Biochemist: The target is a HAD family hydrolase from Bacilli, possibly a single domain of it. The site is mostly helical, with adjoining loops, and the binder is a nanobody.

Target sequence: MTEIKNIIFDWDNTLFPFKEKYWELAHRQLFSEQLGPFTDQELNRFMEKYHEFDELLWPQVHQRKMTIEELREERLSLTIEYFDLKVDENYLTGFFKKFLNRLFELIEPDEQLIQNLKNLSKTTNLPY

Starting nanobody: QVQLQESGGGLVQAGGSLRLSCAVSGITFSLAKLYWYRQAPGKQRELVAIILSSGVAAYADSAKGRFTISRDNTKNTVYLQMDNLKPEDTAVYYCNASGDFSQYWGQGTQVTVSS

This is the structural model for those sequences.
């Protein structure tokens, strides 16, 4: 699974269905569990704003004006603050680990995706 | 009591410039994240620019290359320099400050760009 974690961050064409399906789903599940209850509409609005801040900040990471770790925390804190939600001090710093754990829980039963990722890692020699 | 006061709006011809200011009191300004939003008639409010407490700025696509957000921590003031204004930039512009999982809005200032 460590090899597949590295592929998740490096390949756009193979990871596009993965990002739309499992990245989105893992975030939605965690936000519902930890910040909810949300109606579907409230969760959709939260996710829309979360994506907006994510897209806003990525150019700053590419320009080396912030780290990816800073982006992960800032996109979340900006979204939480936009909706006036209250969280514990450690929520922001602990979120990405919980996200990765949830992401791999969702991927593990998807045998076709796991096989596709394994095949890709054999044929591409992706850097890690 | 947190207060945000915008100024600098007005009427300008296309191609012109305006500088918006927002004076902020009642929070620790140096730790705050500061935003400019705008809302055109009949549209949803949209983010224009953000400046983080670190000084890192980021811009919506509509503002890139034309607008500059800045902050002066000695005056507790955030600015939006708007250059090469277009009629599409006509909106009420809102200052926003956030930190400690709270946010605060100004009353807005009208910007009108004539063709």
């Amino acid at each position: 699974m460590t090899e597949i974690k590295n592929i998740i961050f490096d390949w756009d064409n193979t990871l596009f269905p993965f990002k739309e399906k499992y990245w989105e789903l893992a975030h939605r599940q965690l936000f519902s569990e930890q910040l909810g209850p949300f109606t579907d509409q409230e969760l959709n609005r939260f996710m829309e704003k979360y994506h907006e801040f994510d897209e806003l900040l990525w150019p700053q990471v590419h320009q080396r004006k912030m780290t990816i770790e800073e982006l992960r925390e800032e996109r979340l804190s900006l979204t939480i603050e936009y909706f006036d939600l209250k969280v514990d001090e450690n929520y922001l710093t602990g979120f990405f680990k919980k996200f990765l754990n949830r992401l791999f829980e969702l991927i593990e039963p998807d045998e076709q995706l796991i096989q596709n990722l394994k095949n890709l890692s054999k044929t591409t020699n992706l850097p890690y | 009591q947190v207060q945000l006061q915008e100024s600098g709006g007005g009427l300008v011809q296309a191609g012109g410039s305006l500088r918006l200011s927002c004076a902020v009191s009642g929070i620790t300004f140096s730790l705050a994240k500061l935003y400019w939003y705008r809302q055109a008639p009949g549209k949803q409010r949209e983010l224009v620019a953000i400046i983080l407490s670190s000084g890192v700025a980021a811009y919506a696509d509509s503002a890139k290359g034309r607008f500059t957000i800045s902050r002066d921590n000695t005056k507790n003031t955030v600015y939006l320099q708007m250059d090469n204004l277009k009629p599409e930039d006509t909106a009420v512009y809102y200052c926003n400050a956030s930190g400690d999982f709270s946010q605060y809005w100004g009353q807005g200032t009208q910007v009108t760009v004539s063709s």

Structural biologist: Every structure and outcome here is a computed prediction, not a measurement. Numbering runs sequentially along each chain rather than by an antibody scheme.

Biochemist: The first trial gives the nanobody methionine in place of Leu52, phenylalanine in place of Ser98, asparagine in place of Gly99 and methionine in place of Ser102. Is it likely to gain or lose affinity?

Structural biologist: It is predicted to lose a great deal. Originally, Leu52 in CDR2 rests against target Glu74, while Ser98 and Ser102 in CDR3 hydrogen-bond to target Glu81 and Lys86. The variant has no reliable bound position. Losing both hydroxyls may matter, but no edit is isolated.

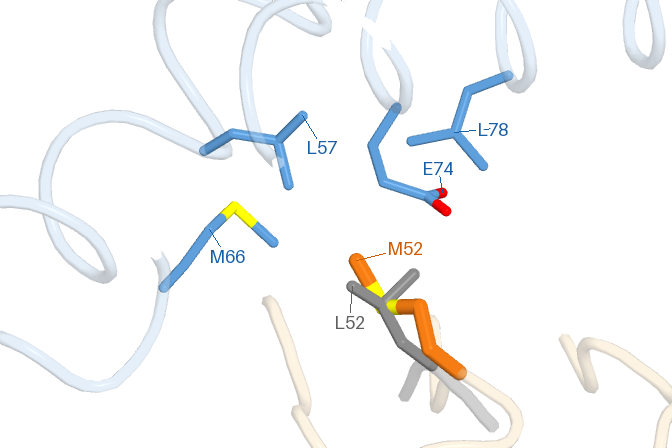
Methionine in place of Leu52 near target Glu74 and Leu78, with the old side chain gray, the new one orange and target residues blue. Throughout, dashed lines are the polar contacts of just the one model drawn; the text follows the consensus of the predictions, so the two can differ.

Biochemist: Is phenylalanine in place of Ala58, with arginine in place of Phe101, an upgrade or a downgrade on the starting design?

Structural biologist: A steep predicted downgrade, with no dependable pose. Ala58 sits against target Leu56, and Phe101 in CDR3 covers target Ile80, Val87 and Leu92. A ring could crowd the first spot, and a charge probably suits the second, greasy patch poorly.

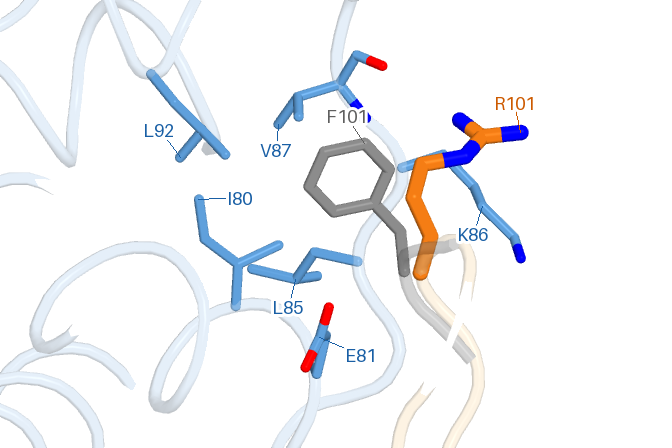
Arginine in place of Phe101, laid onto the earlier pose, near target Ile80, Val87 and Leu92.

Biochemist: Assume isoleucine in place of Val56 and threonine in place of Ser98. Is binding predicted to drop?

Structural biologist: No, it's predicted to rise. Ile56 in CDR2 keeps valine's contact with target Gln60 and also reaches target Met66, a suitable nonpolar partner. Thr98 preserves serine's hydrogen bond and packing with target Glu81. Either edit could be responsible, and both carry forward.

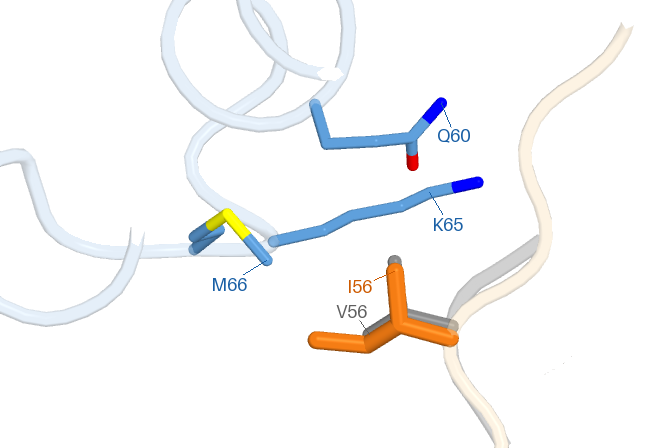
Isoleucine in place of Val56, near target Gln60, Lys65 and Met66.

Biochemist: What does valine in place of Ile56, with proline in place of Ala57, do to binding?

Structural biologist: It strengthens predicted binding, making this the best design so far. Val56 gives up target Met66, Pro57 keeps the backbone hydrogen bond to target Gln60, and the nanobody's Ile50 gains contact with target Phe53. Proline restricts the backbone and may steady CDR2, though it isn't tested alone.

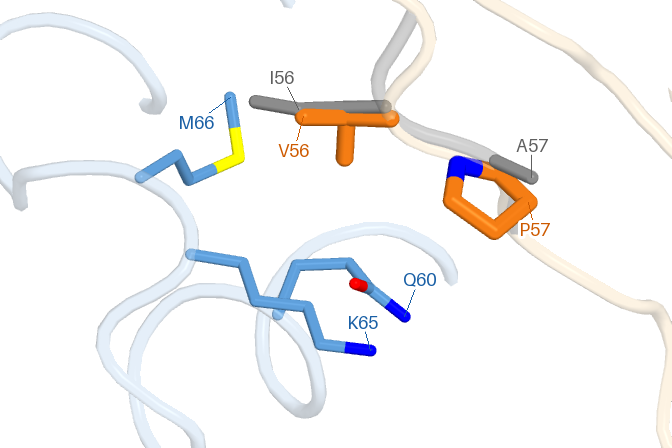
Valine in place of Ile56 and proline in place of Ala57, near target Gln60 and Met66.

Biochemist: How would you describe the impact of tryptophan in place of Tyr35, isoleucine in place of Leu52, phenylalanine in place of Pro57 and leucine in place of Phe101?

Structural biologist: Strongly negative, by prediction. Beforehand, Tyr35 in CDR1 touches target Leu78, and the other three meet target Glu74, Gln60 and the Ile80 patch, respectively. All four contact points change shape together, and without a credible complex I can't separate their effects.

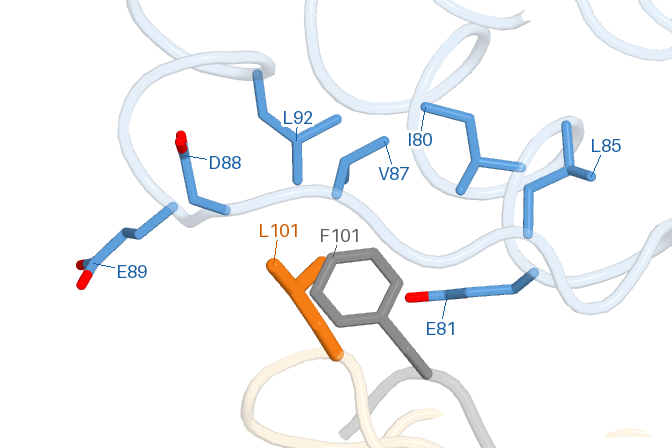
Leucine in place of Phe101, near target Ile80, Glu81 and Val87.

Biochemist: With arginine in place of Ser54 and tryptophan in place of Phe101, is affinity likely to be gained or lost?

Structural biologist: A loss is expected. Neither residue at nanobody position 54 makes a lasting contact. Trp101 keeps target Ile80, Glu81 and Val87, adds Ser77, Lys86 and Leu92, and hydrogen-bonds to the Val87 backbone. The nanobody's Gln103 does lose its hydrogen bond to target Tyr82's backbone, but the contacts don't clearly explain the decline.

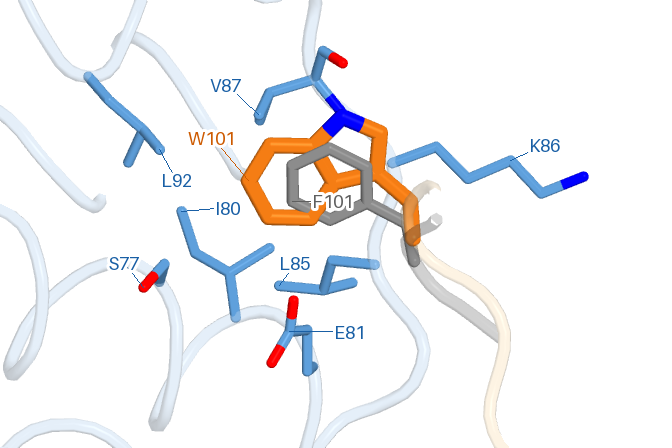
Tryptophan in place of Phe101, near target Ser77, Ile80, Val87 and Leu92.

Biochemist: And isoleucine in place of Val56 with tryptophan in place of Phe101: upgrade or downgrade?

Structural biologist: Neither; the prediction is a sideways move. Ile56 reaches target Met66 again, while the larger ring adds target Leu92 and a hydrogen bond to target Val87's backbone. Extra contacts need not improve a design, and the best design so far keeps Val56 and Phe101.

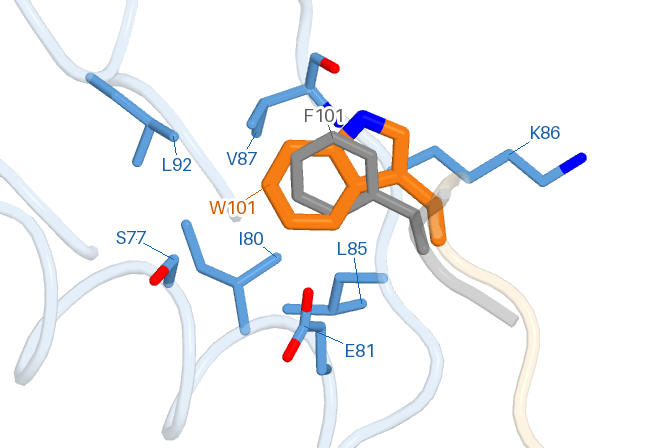
Tryptophan in place of Phe101, near target Ile80, Glu81, Val87 and Leu92.

Biochemist: Suppose we have arginine in place of Lys33 and alanine in place of Pro57. Is binding predicted to drop?

Structural biologist: Yes, it's predicted to drop sharply. Arg33 in CDR1 retains lysine's salt bridges to target Glu74 and Glu81 and its hydrogen bond to target Ser77, but no longer packs against Glu81. Ala57 only grazes target Gln60, and the nanobody's Ile50 loses target Phe53. That fits proline steadying CDR2, although arginine's bulkier tip may also cost something.

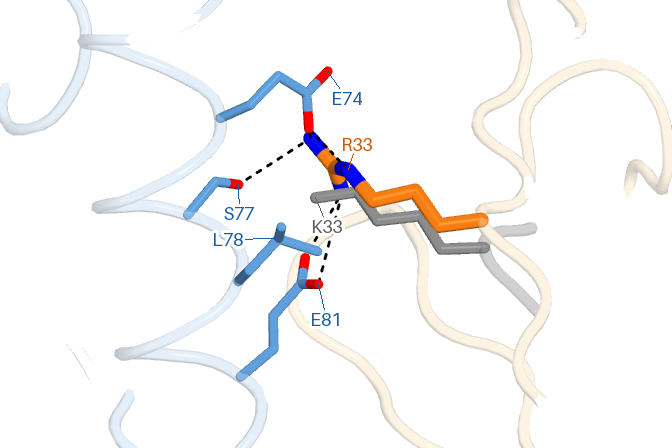
Arginine in place of Lys33, near target Glu74, Ser77 and Glu81.

Biochemist: What happens to binding with valine in place of Tyr35 and arginine in place of Pro57?

Structural biologist: Modelled binding weakens greatly, and no trustworthy pose emerges. Valine may be too short to reach target Leu78 as tyrosine does, and arginine removes proline's constraint where the backbone bonds to target Gln60.

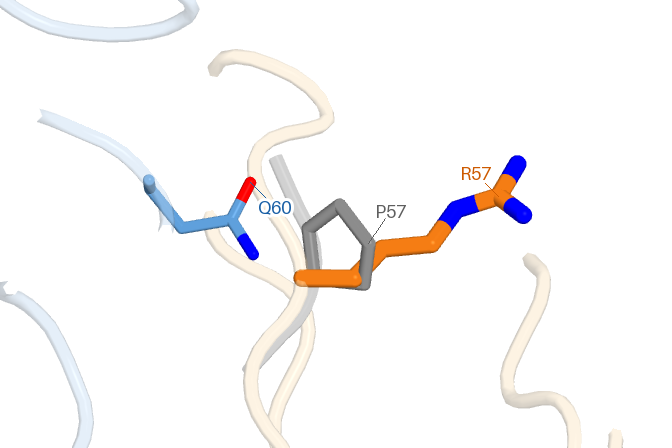
Arginine in place of Pro57, laid onto the earlier pose, near target Gln60.

Biochemist: What is the impact of valine in place of Ile50, alanine in place of Val56, serine in place of Thr98 and isoleucine in place of Phe101?

Structural biologist: Heavily negative in the predictions, with the pose left uncertain. Every edit shrinks a contacting side chain, including Ile50, which lies against target Phe53, Leu56 and Leu78. Thinner packing across the interface is a plausible cause.

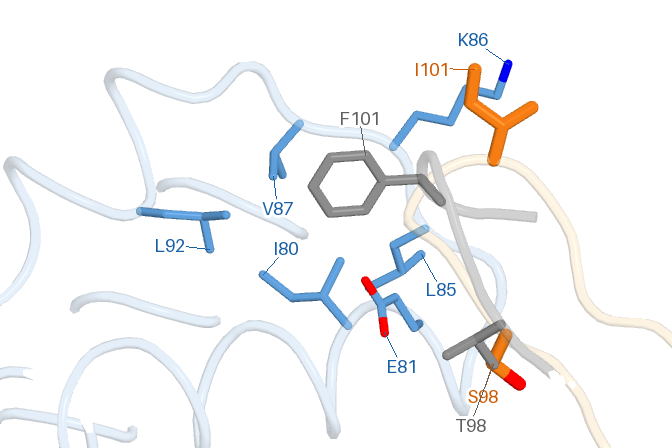
Isoleucine in place of Phe101 and serine in place of Thr98, laid onto the earlier pose, near target Ile80 and Glu81.

Biochemist: Take phenylalanine in place of Tyr35, isoleucine in place of Val56, valine in place of Gly99 and tryptophan in place of Phe101. Is a gain or loss of affinity likely?

Structural biologist: A gain is predicted, and all four carry forward. Phe35 still meets target Leu78, Ile56 adds target Met66, and Trp101 spreads onto target Ser77, Lys86 and Leu92. Val99, like glycine, has no persistent contact, and the nanobody's Thr98 loses its hydrogen bond to target Glu81. Since Ile56 and Trp101 together were neutral, Phe35, Val99 or both seem to make the difference, perhaps by removing a hydroxyl beside a greasy residue or by stiffening CDR3.

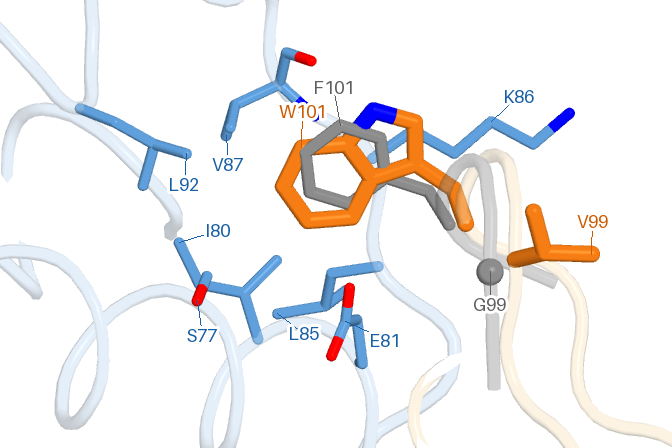
Tryptophan in place of Phe101 and valine in place of Gly99, near target Ile80, Val87 and Leu92.

Biochemist: Do serine in place of Leu52, valine in place of Pro57, lysine in place of Ala58 and alanine in place of Thr98 make an upgrade or a downgrade?

Structural biologist: A large computed downgrade, with no convincing complex. Serine and alanine offer less surface to target Glu74 and Glu81, valine may loosen the backbone at target Gln60, and lysine brings a long, charged chain toward target Leu56. Any could contribute.

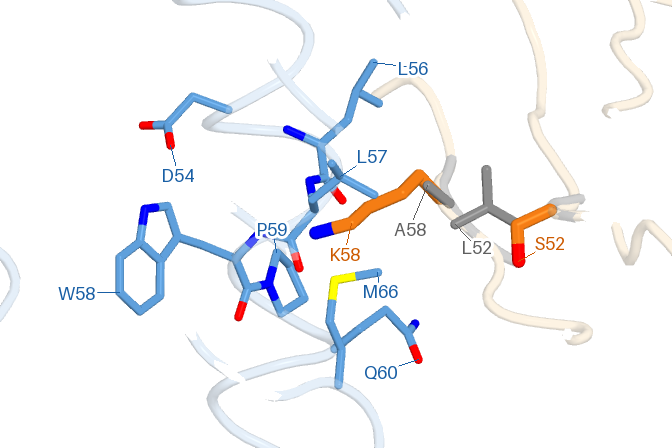
Lysine in place of Ala58 and serine in place of Leu52, laid onto the earlier pose, near target Leu56, Gln60 and Met66.

Biochemist: Assume lysine in place of Ser53 and arginine in place of Ser54. Is binding predicted to drop?

Structural biologist: No, it's predicted to stay about level. Neither CDR2 serine holds a steady contact, nor does Lys53. Arg54 forms a salt bridge with target Glu70, perhaps too exposed to water to add much. Neither edit is kept.

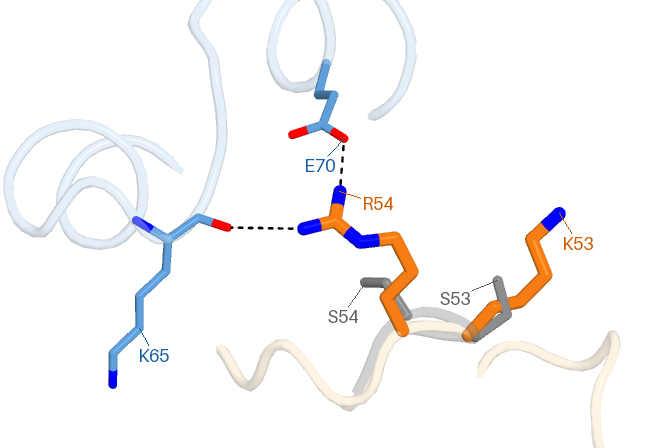
Arginine in place of Ser54 and lysine in place of Ser53, near target Lys65 and Glu70.

Biochemist: What does arginine in place of both Lys33 and Phe35 do to binding?

Structural biologist: It severely weakens predicted binding, leaving no reliable pose. Lys33 already pairs with target Glu74 and Glu81, while Phe35 lies on target Leu78. Two bulky positive groups may crowd each other, and one would face a nonpolar side chain.

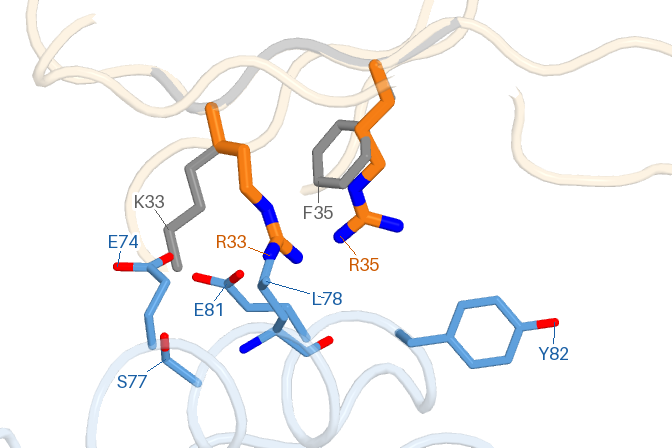
Arginine in place of Lys33 and Phe35, laid onto the earlier pose, near target Glu74, Leu78 and Glu81.

Biochemist: How would you describe the impact of tyrosine in place of Lys33 and histidine in place of Thr98?

Structural biologist: The expected impact is very negative, and the nanobody can't be placed with confidence. Both original residues contact target Glu81. Tyrosine cannot replace lysine's salt bridges, and two new rings may not fit around that glutamate.

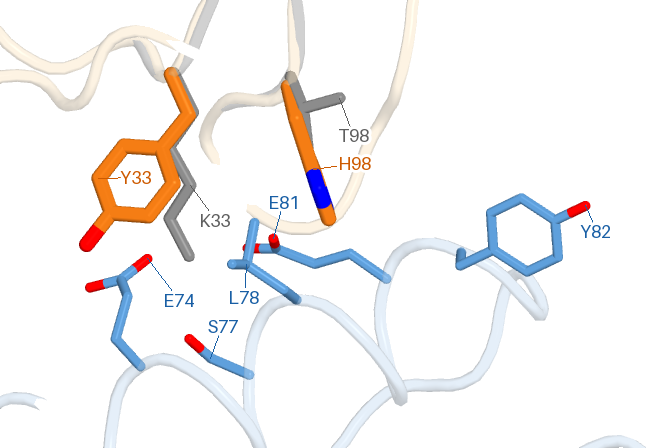
Tyrosine in place of Lys33 and histidine in place of Thr98, laid onto the earlier pose, near target Glu74 and Glu81.

Biochemist: Is asparagine in place of Lys33, with histidine in place of Trp101, likely to gain or lose affinity?

Structural biologist: It is predicted to lose heavily. Asn33 touches target Leu78 but forfeits both salt bridges and the bond to target Ser77. His101 merely brushes the patch tryptophan covers. The nanobody's Leu52 gains target Leu78 and its Thr98 regains the hydrogen bond to target Glu81, apparently too little to compensate.

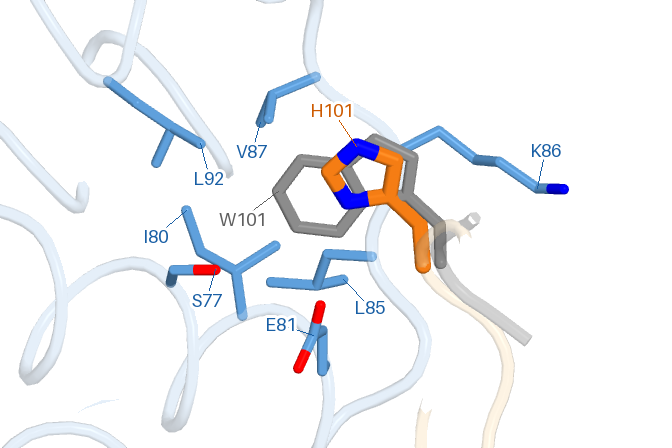
Histidine in place of Trp101, near target Glu81, Leu85, Val87 and Leu92.

Biochemist: Consider methionine in place of Lys33, tyrosine in place of Phe35, aspartate in place of Ile50 and leucine in place of Trp101. Upgrade or downgrade?

Structural biologist: A major predicted downgrade, without a settled pose. Methionine lacks lysine's charge for the target's glutamates, aspartate puts a charge where isoleucine meets target Phe53 and Leu56, and leucine offers less surface than tryptophan. Tyrosine, present in earlier well-placed designs, is the least likely culprit.

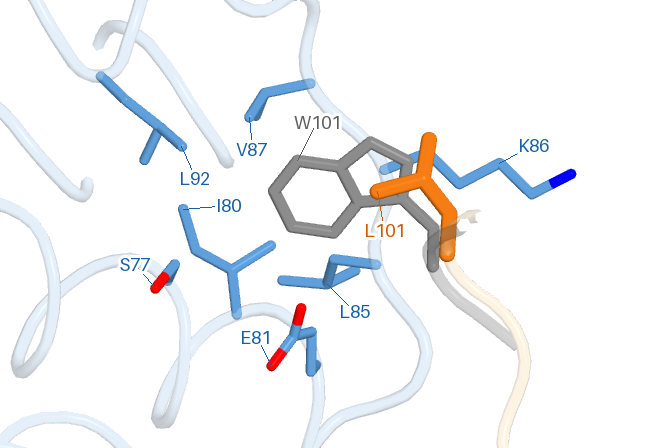
Leucine in place of Trp101, laid onto the earlier pose, near target Ile80, Val87 and Leu92.

Biochemist: Which design is best overall?

Structural biologist: The one carrying Phe35, Ile56, Pro57, Thr98, Val99 and Trp101. It is predicted to bind far better than the start, with a confidently modelled interface.

Final nanobody: QVQLQESGGGLVQAGGSLRLSCAVSGITFSLAKLFWYRQAPGKQRELVAIILSSGIPAYADSAKGRFTISRDNTKNTVYLQMDNLKPEDTAVYYCNATVDWSQYWGQGTQVTVSS

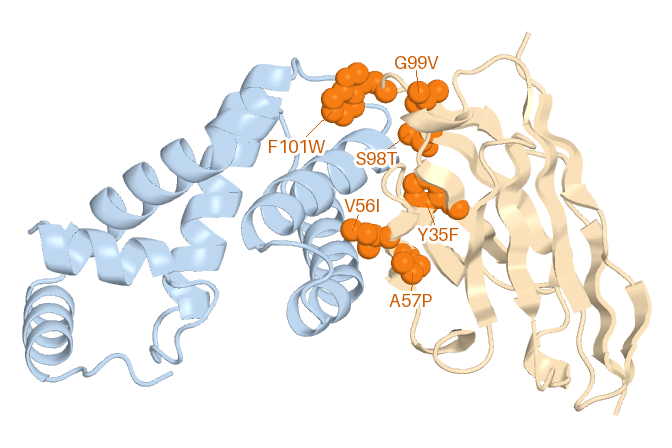
The final complex, target pale blue and nanobody pale orange, with side chains that differ from the start as orange spheres.

Biochemist: So what does this target want from a binder?

Structural biologist: The predictions favor a positive charge flanked by nonpolar packing. The nanobody's Lys33 bridges target Glu74 and Glu81, and every variant replacing it fares far worse, though always with other edits. Around it, they favor an aromatic ring at 35 against target Leu78, isoleucine at 50 against target Phe53 and Leu56, and phenylalanine or tryptophan at 101 over target Ile80 and Val87.

In CDR2 they favor Leu52, valine or isoleucine at 56, proline at 57 with its backbone bonded to target Gln60, and a small residue at 58. In CDR3, a compact Thr98 fits beside target Glu81, and Gln103 supplies hydrogen bonds. Because the edits come in groups, the cautions are inferences: avoid charges facing the nonpolar patches, avoid shrinking several packing residues at once, and don't expect much from an extra salt bridge at the rim.